A surface that mixes charged side chains, nonpolar patches and exposed loop backbone poses a chemical problem: a binder must cover the nonpolar parts without stranding polar groups away from water. Here that surface belongs to a homeodomain-like domain protein from Thermaceae, and the binder is a nanobody (VHH). Nothing is measured in a laboratory: the structures are predictions, and every outcome is judged by computation.

Target sequence: MSRRIAPIDWAESAEELEELYRREKHLERRKRLQAMWLVRRGKEAQEAAKKVGIGRKTLSRWLGWYRAGGSKSAEPGWMKANSWN

Starting nanobody: QVQLVEYGGGSVQAGGYLRLSCVASGSISRIRAYGWYRQAPGKERELVASILLAIGPSYADSVKGRFTISRDNAKNTVYLQMNSLKPEDTAVYYCAASEGLSGRGAYWGQGTQVTVSS

This is the structural model for those sequences.
């Protein structure tokens, strides 16, 4: 099935993401870190989304923002991250 | 290679405001985090605010409610809006960028001086 989430070139190990997640106290940031950690460990996207308590499309959007990084991608994670402050 | 240039430093009276800018150029697609650090004379450099691109902003306790980090994607520019400035905010402010969410492997700007008079 060609509709799987595209591979991610992770800068972090699963252990690094776990540590970031465990130290994070802000609820929304913690959810996003948990999602990154679970996917980095190899959990299926549907299961990771379920564990975090979000929709699969939301997970895909967050992973897309990570994948895009500092580039001017079509989905500007920067702008959305800034809006909650 | 990533280059960062800070703008917007200066001198203000206590209670005033400044907005710092950090313009990023070069191979920025791999950047995952930006941060503002500051270093006062005789003190260690400290993180003031960061934005983890897929995750969101975070602030040091000493600046929460007064400072806001933001980014303009179209201009590849990160901002630090500094309100209600205090003399203890006096420092050289540095922009940093990292290819990872942990902040390791950071690139640094040259810094911009902020001076707050009582």
């Amino acid at each position: 099935m060609s509709r799987r989430i595209a591979p991610i070139d992770w800068a972090e190990s699963a252990e690094e993401l776990e540590e970031l997640y465990r130290r994070e106290k802000h609820l929304e940031r913690r959810k996003r870190l948990q999602a990154m950690w679970l996917v980095r460990r190899g959990k299926e996207a549907q299961e990771a989304a379920k564990k975090v308590g979000i929709g699969r499309k939301t997970l895909s959007r967050w992973l897309g923002w990570y994948r895009a990084g500092g580039s001017k991608s079509a989905e500007p994670g920067w702008m959305k991250a800034n809006s909650w402050n | 290679q990533v280059q960062l240039v800070e703008y917007g430093g200066g001198s203000v009276q206590a209670g005033g405001y400044l907005r710092l800018s950090c313009v990023a150029s070069g191979s920025i697609s791999r950047i995952r985090a930006y941060g503002w650090y500051r270093q006062a004379p005789g003190k260690e450099r400290e993180l003031v605010a960061s934005i983890l691109l897929a995750i969101g902003p975070s602030y040091a306790d000493s600046v929460k409610g007064r400072f806001t980090i933001s980014r303009d994607n179209a201009k590849n520019t990160v901002y630090l809006q500094m309100n209600s400035l205090k003399p203890e905010d006096t420092a050289v402010y540095y922009c940093a960028a990292s290819e990872g969410l942990s902040g390791r492997g950071a690139y640094w700007g040259q810094g911009t001086q902020v001076t707050v008079s009582s």

Numbering is sequential along each chain and follows no antibody scheme. In the starting model, CDR1 lies against target Y66, G69 and G70, CDR2 reaches from the helix bearing target R29 to the C-terminal tail, and CDR3 meets target E12 and Y66. All replacements are in the binder, and each variant is made from the current lead, the best design so far.

In simulations of the complex, R32I+I51G is predicted to bind far less favorably than the current lead. Binder R32 in CDR1 originally hydrogen-bonds to the backbone of target Y66 and rests against Y66 and G69, while I51 in CDR2 contacts target W78. The variant cannot be placed reliably. Isoleucine has no side-chain donor and glycine gives up nonpolar bulk, so either could be responsible.

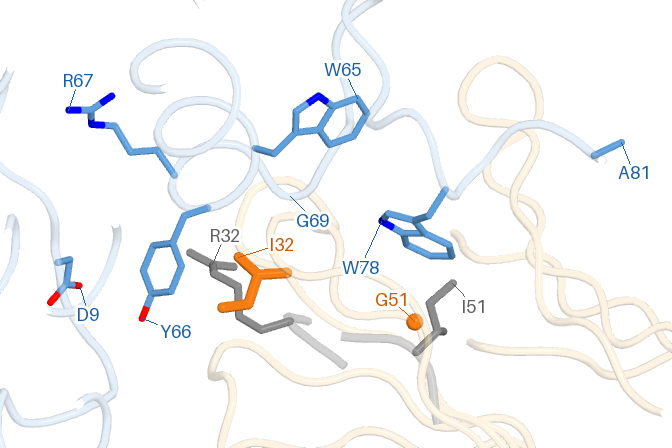
R32I+I51G near target Y66, G69 and W78, with old side chains gray, new ones orange and target residues blue. Here and below, any dashes link polar atoms that lie close in one sampled model; the text goes by what most predictions agree on, which may be fewer bonds.

The predicted outcome for P57E is a wash. Like proline, glutamate at this CDR2 position hydrogen-bonds through its backbone to target R29 and leans on W84, and binder A54 adds a backbone hydrogen bond to target R32. These contacts apparently do not require the proline ring.

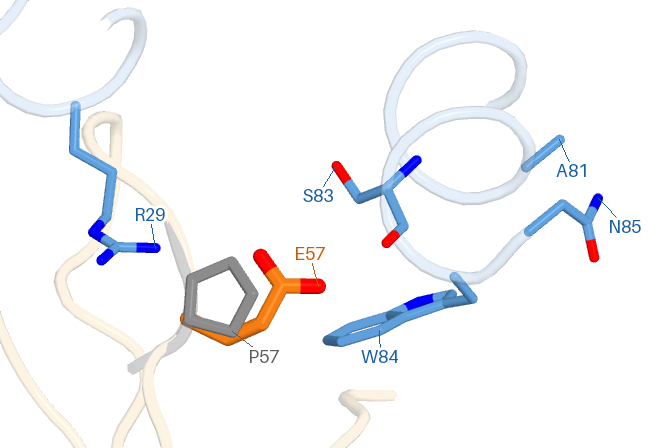
P57E with target R29, W84 and N85.

Modelled binding is essentially unchanged for L52E+Y59P. In CDR2, L52 only grazes target R29, whereas E52 forms a salt bridge with it; P59 gives up the tyrosine's contact with target N85. Binder R32 gains a hydrogen bond to the target D9 backbone but leaves G69, and binder P57 loses its bond to R29. Gains and losses may cancel.

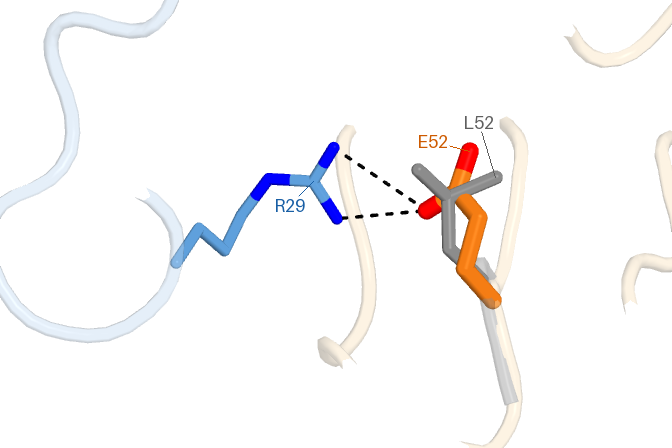
L52E with target R29.

Computation places E99R about level with the current lead. Either side chain at this CDR3 position merely brushes target A11, which may explain why reversing the charge matters so little. Elsewhere, binder A54 gains its bond to target R32, and CDR1 loses some contact with target G69 and G70.

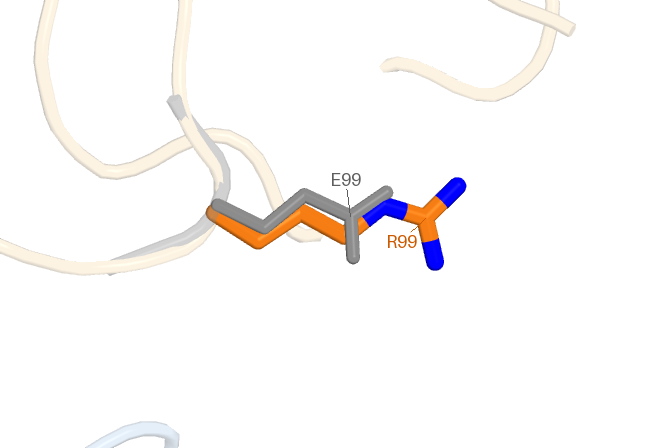
E99R, with no target residue near enough to draw.

R32W+Y59K is predicted to engage the target far less strongly than the current lead. No dependable arrangement emerges to replace the contacts of binder R32 with target Y66 and G69, or of Y59 with target N85. Since Y59 is lost without net cost in L52E+Y59P, suspicion falls on the rigid, bulky tryptophan, although neither replacement is tested alone.

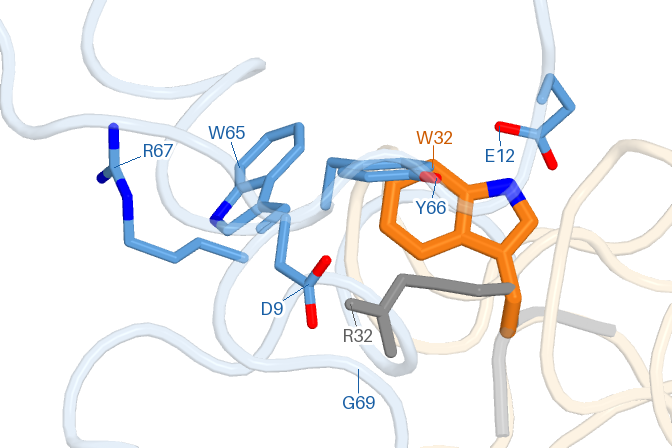
R32W laid onto the earlier design's pose, with target D9, Y66 and G69.

In the modelled complex, G56H binds far less favorably than the current lead. G56 in CDR2 hydrogen-bonds through its backbone to target R29, and with histidine there the complex has no well-defined geometry. The ring may crowd the target, or the loop may need a backbone conformation that glycine adopts most easily.

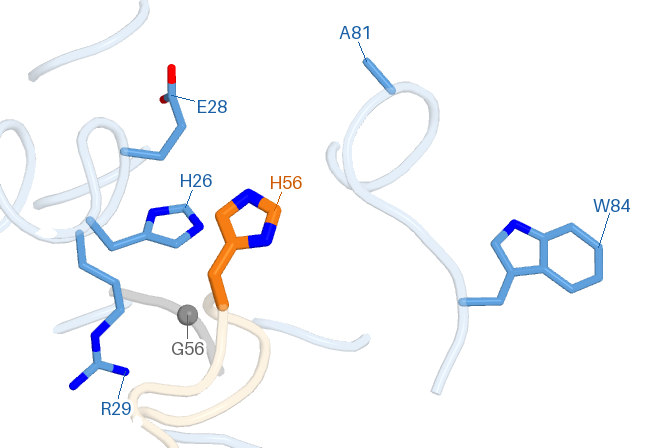
G56H with target H26, R29 and W84.

The computed outcome for S98A is a gain. Neither serine nor alanine at this CDR3 position keeps a steady target contact. Elsewhere, binder A54 gains a backbone hydrogen bond to target R32 and contact with W62, and binder R104 bonds to the target A11 backbone, while binder R32 leaves G69. Removing the hydroxyl may help indirectly by adjusting the loop. S98A is carried forward.

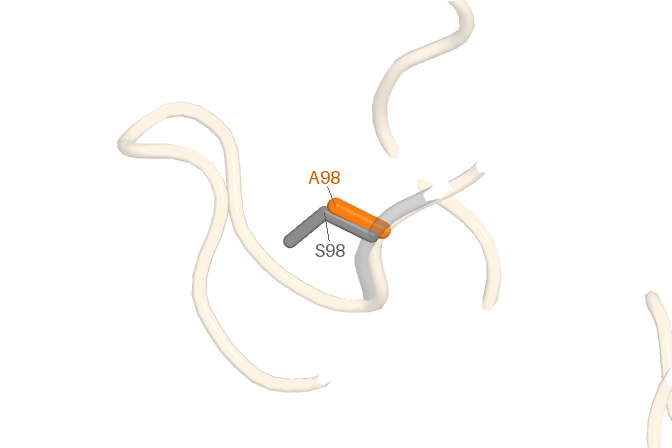
S98A, with no target residue near enough to draw.

Predicted binding is severely impaired for S29F+S102E. In CDR1, S29 skims the target from R67 to S71, and phenylalanine makes no firmer contact. In CDR3, S102 lies loosely by target E12 and L20, whereas E102 forms a salt bridge with target R23. The binder shifts, however, separating A54 from target R32 and W62, and P57 from target W84. Whichever replacement drives the shift, the new ion pair does not appear to compensate.

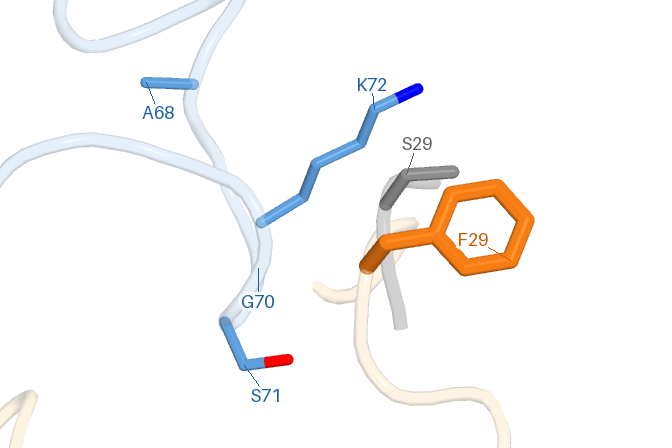
S29F with target A68, G70, S71 and K72.

Computation places G56K far below the current lead. The glycine's backbone bond to target R29 again gives way to an uncertain complex. Lysine could be repelled by that arginine, but the similar result with histidine suggests that having a side chain at all is the difficulty.

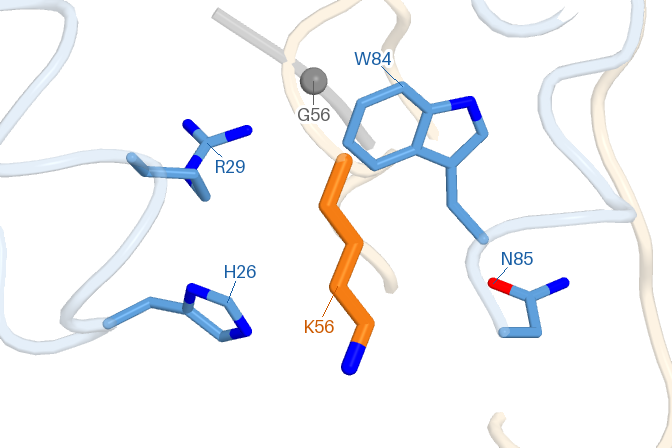
G56K with target H26, R29 and W84.

P57R+R104S is expected to engage the target less strongly than the current lead. R57 keeps the backbone bond to target R29 but loses the proline's contacts with W78 and W84, and binder G56 loses its own bond to R29. In CDR3, R104 bonds to the target A11 backbone and pairs with E16, whereas S104 only brushes A11. Both loops give up interactions, so the loss cannot be assigned to one replacement.

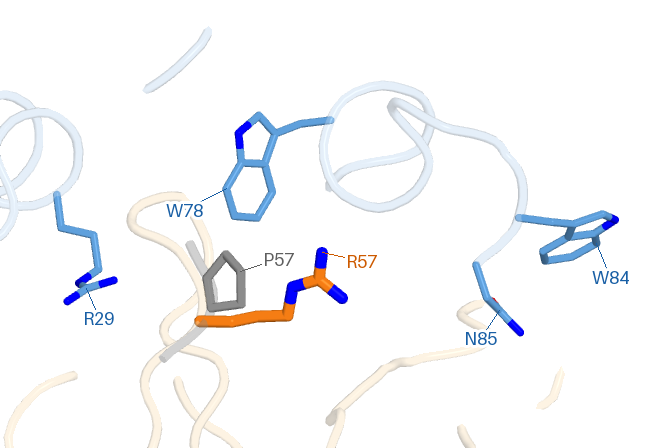
P57R with target R29, W78 and W84.

In simulations, I55D is predicted to bind far less favorably than the current lead. I55 in CDR2 nestles against target R29, R32 and L33, and the aspartate variant finds no reliable placement. Although the arginines might seem to invite an acid, their side chains have nonpolar stems, which with the leucine probably form a seat better suited to a hydrocarbon than to a short carboxylate.

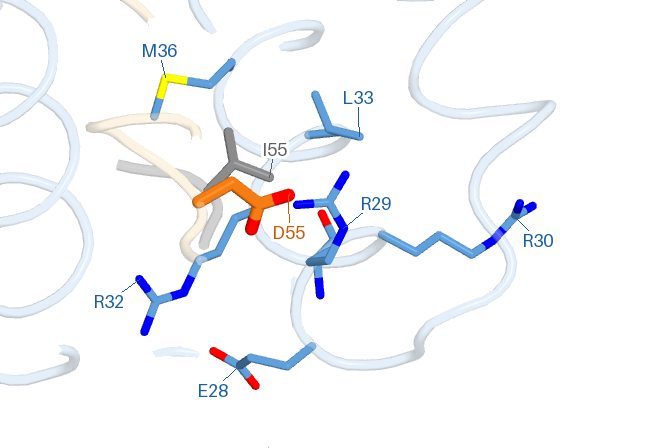
I55D laid onto the earlier design's pose, with target R29, R32, L33 and M36.

The predicted outcome for I28N is a gain. Both residues at this CDR1 position lie against target G70 and share a backbone-to-backbone hydrogen bond with it, so the contacts do not explain the difference. A polar amide may simply suit this loop environment better. I28N joins S98A in the current lead.

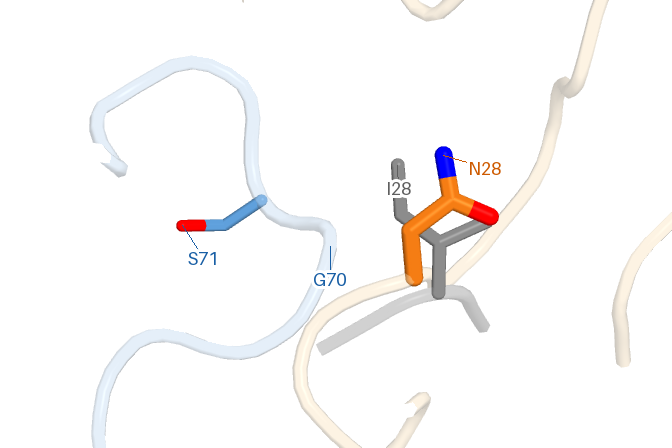
I28N with target G70 and S71.

Modelled binding is about unchanged for P57E+G100R. In CDR3, G100 scarcely reaches target A11 and E12, whereas R100 forms a salt bridge with E16. E57 retains the backbone bond to target R29 but lacks the proline's contacts with A81 and W84. Also lost are the hydrogen bonds from binder G56 to target R29 and binder R104 to target A11, and the Y59 contact with target N85. These losses may offset the salt bridge.

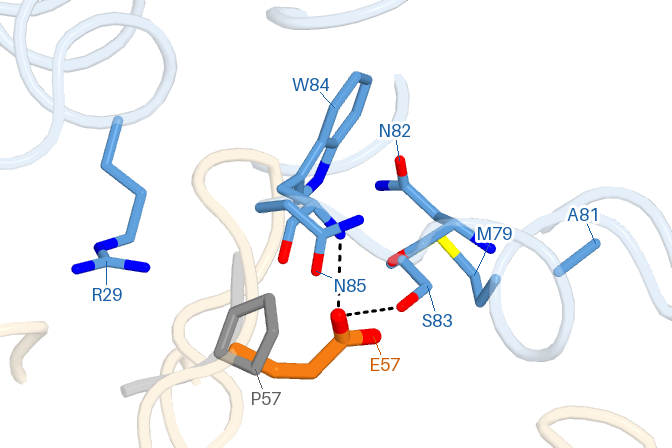
P57E with target R29, A81 and W84.

Computation places S102G level with the current lead. Serine and glycine both make only glancing contact with target E12 and L20, suggesting that this CDR3 hydroxyl contributes little.

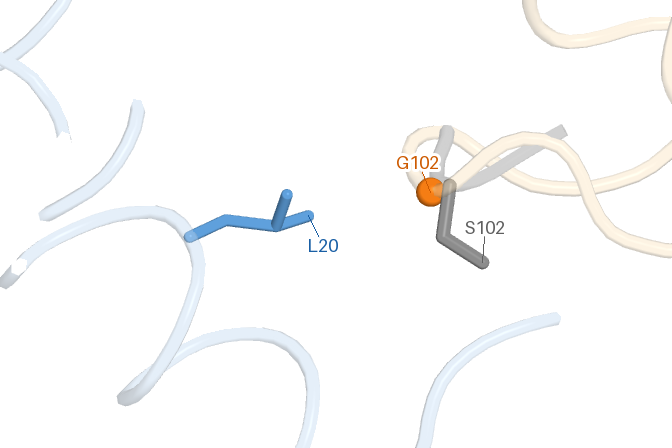
S102G with target L20.

E99M is predicted to engage the target about as strongly as the current lead. Methionine, like glutamate, just grazes target A11, and the backbone bond between binder I31 and target G70 drops out without evident cost. With acidic, basic and nonpolar residues all tolerated, position 99 appears peripheral.

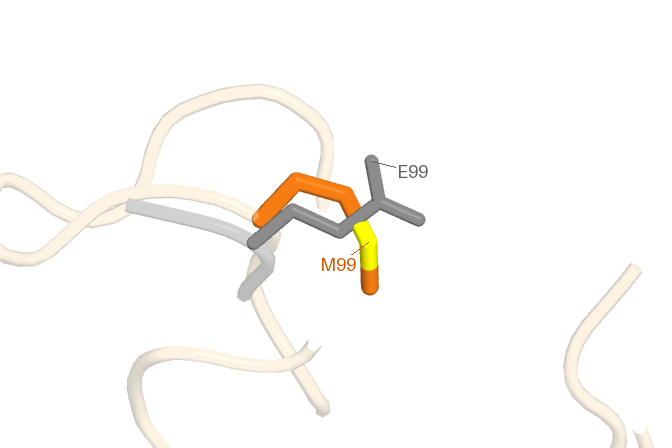
E99M, with no target residue near enough to draw.

In simulations, L53I+G100R is predicted to bind more favorably than the current lead. I53 in CDR2 rests on target G69 as leucine does. R100 turns the glycine's marginal approach to target A11 and E12 into a salt bridge with E16, while binder R104 releases both E16 and A11. Framework N73 gains contact with target M79. One arginine thus seems to take over from another, but because G100R gives no net gain alongside P57E and L53I is untested alone, the credit belongs to the pair. Both replacements are kept.

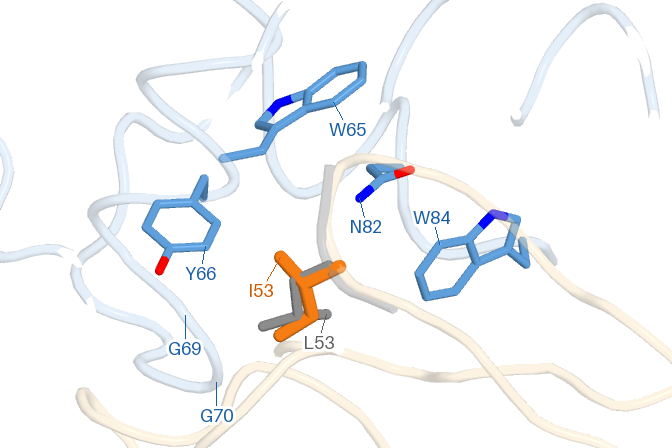
L53I with target W65, Y66 and G69.

The best design overall is I28N+L53I+S98A+G100R. It is predicted to bind far better than the starting nanobody, and its interface is modelled with confidence.

Final nanobody: QVQLVEYGGGSVQAGGYLRLSCVASGSNSRIRAYGWYRQAPGKERELVASILIAIGPSYADSVKGRFTISRDNAKNTVYLQMNSLKPEDTAVYYCAAAERLSGRGAYWGQGTQVTVSS

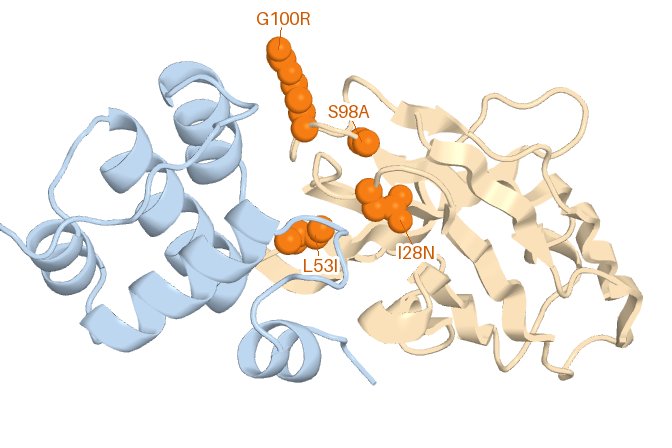
The whole final complex, with the target pale blue, the binder pale orange and side chains that differ from the start as orange spheres.

The predictions favor a binder whose CDR2 fits closely against the helix bearing target R29, R32 and L33. That means a nonpolar side chain such as isoleucine at binder position 55 and glycine at 56, with backbone hydrogen bonds from A54 to target R32 and from G56 and P57 to target R29. Around target Y66 and G69, the favored arrangement uses hydrogen bonding from binder R32 and nonpolar contact from I53, A54 and L101. Target G70 is held through the backbone of binder N28 and I31 and by framework R71. In CDR3, the models prefer alanine to serine at 98, and retain the L101 backbone bond to target E12 and an arginine within reach of target E16.

Some binder positions allow latitude: 57 accepts glutamate, 99 arginine or methionine, and 102 glycine. The predictions argue against aspartate at 55, large side chains at 56 and, less certainly, replacing binder R32. They also caution against pursuing a salt bridge for its own sake when it comes at the expense of the close CDR2 fit.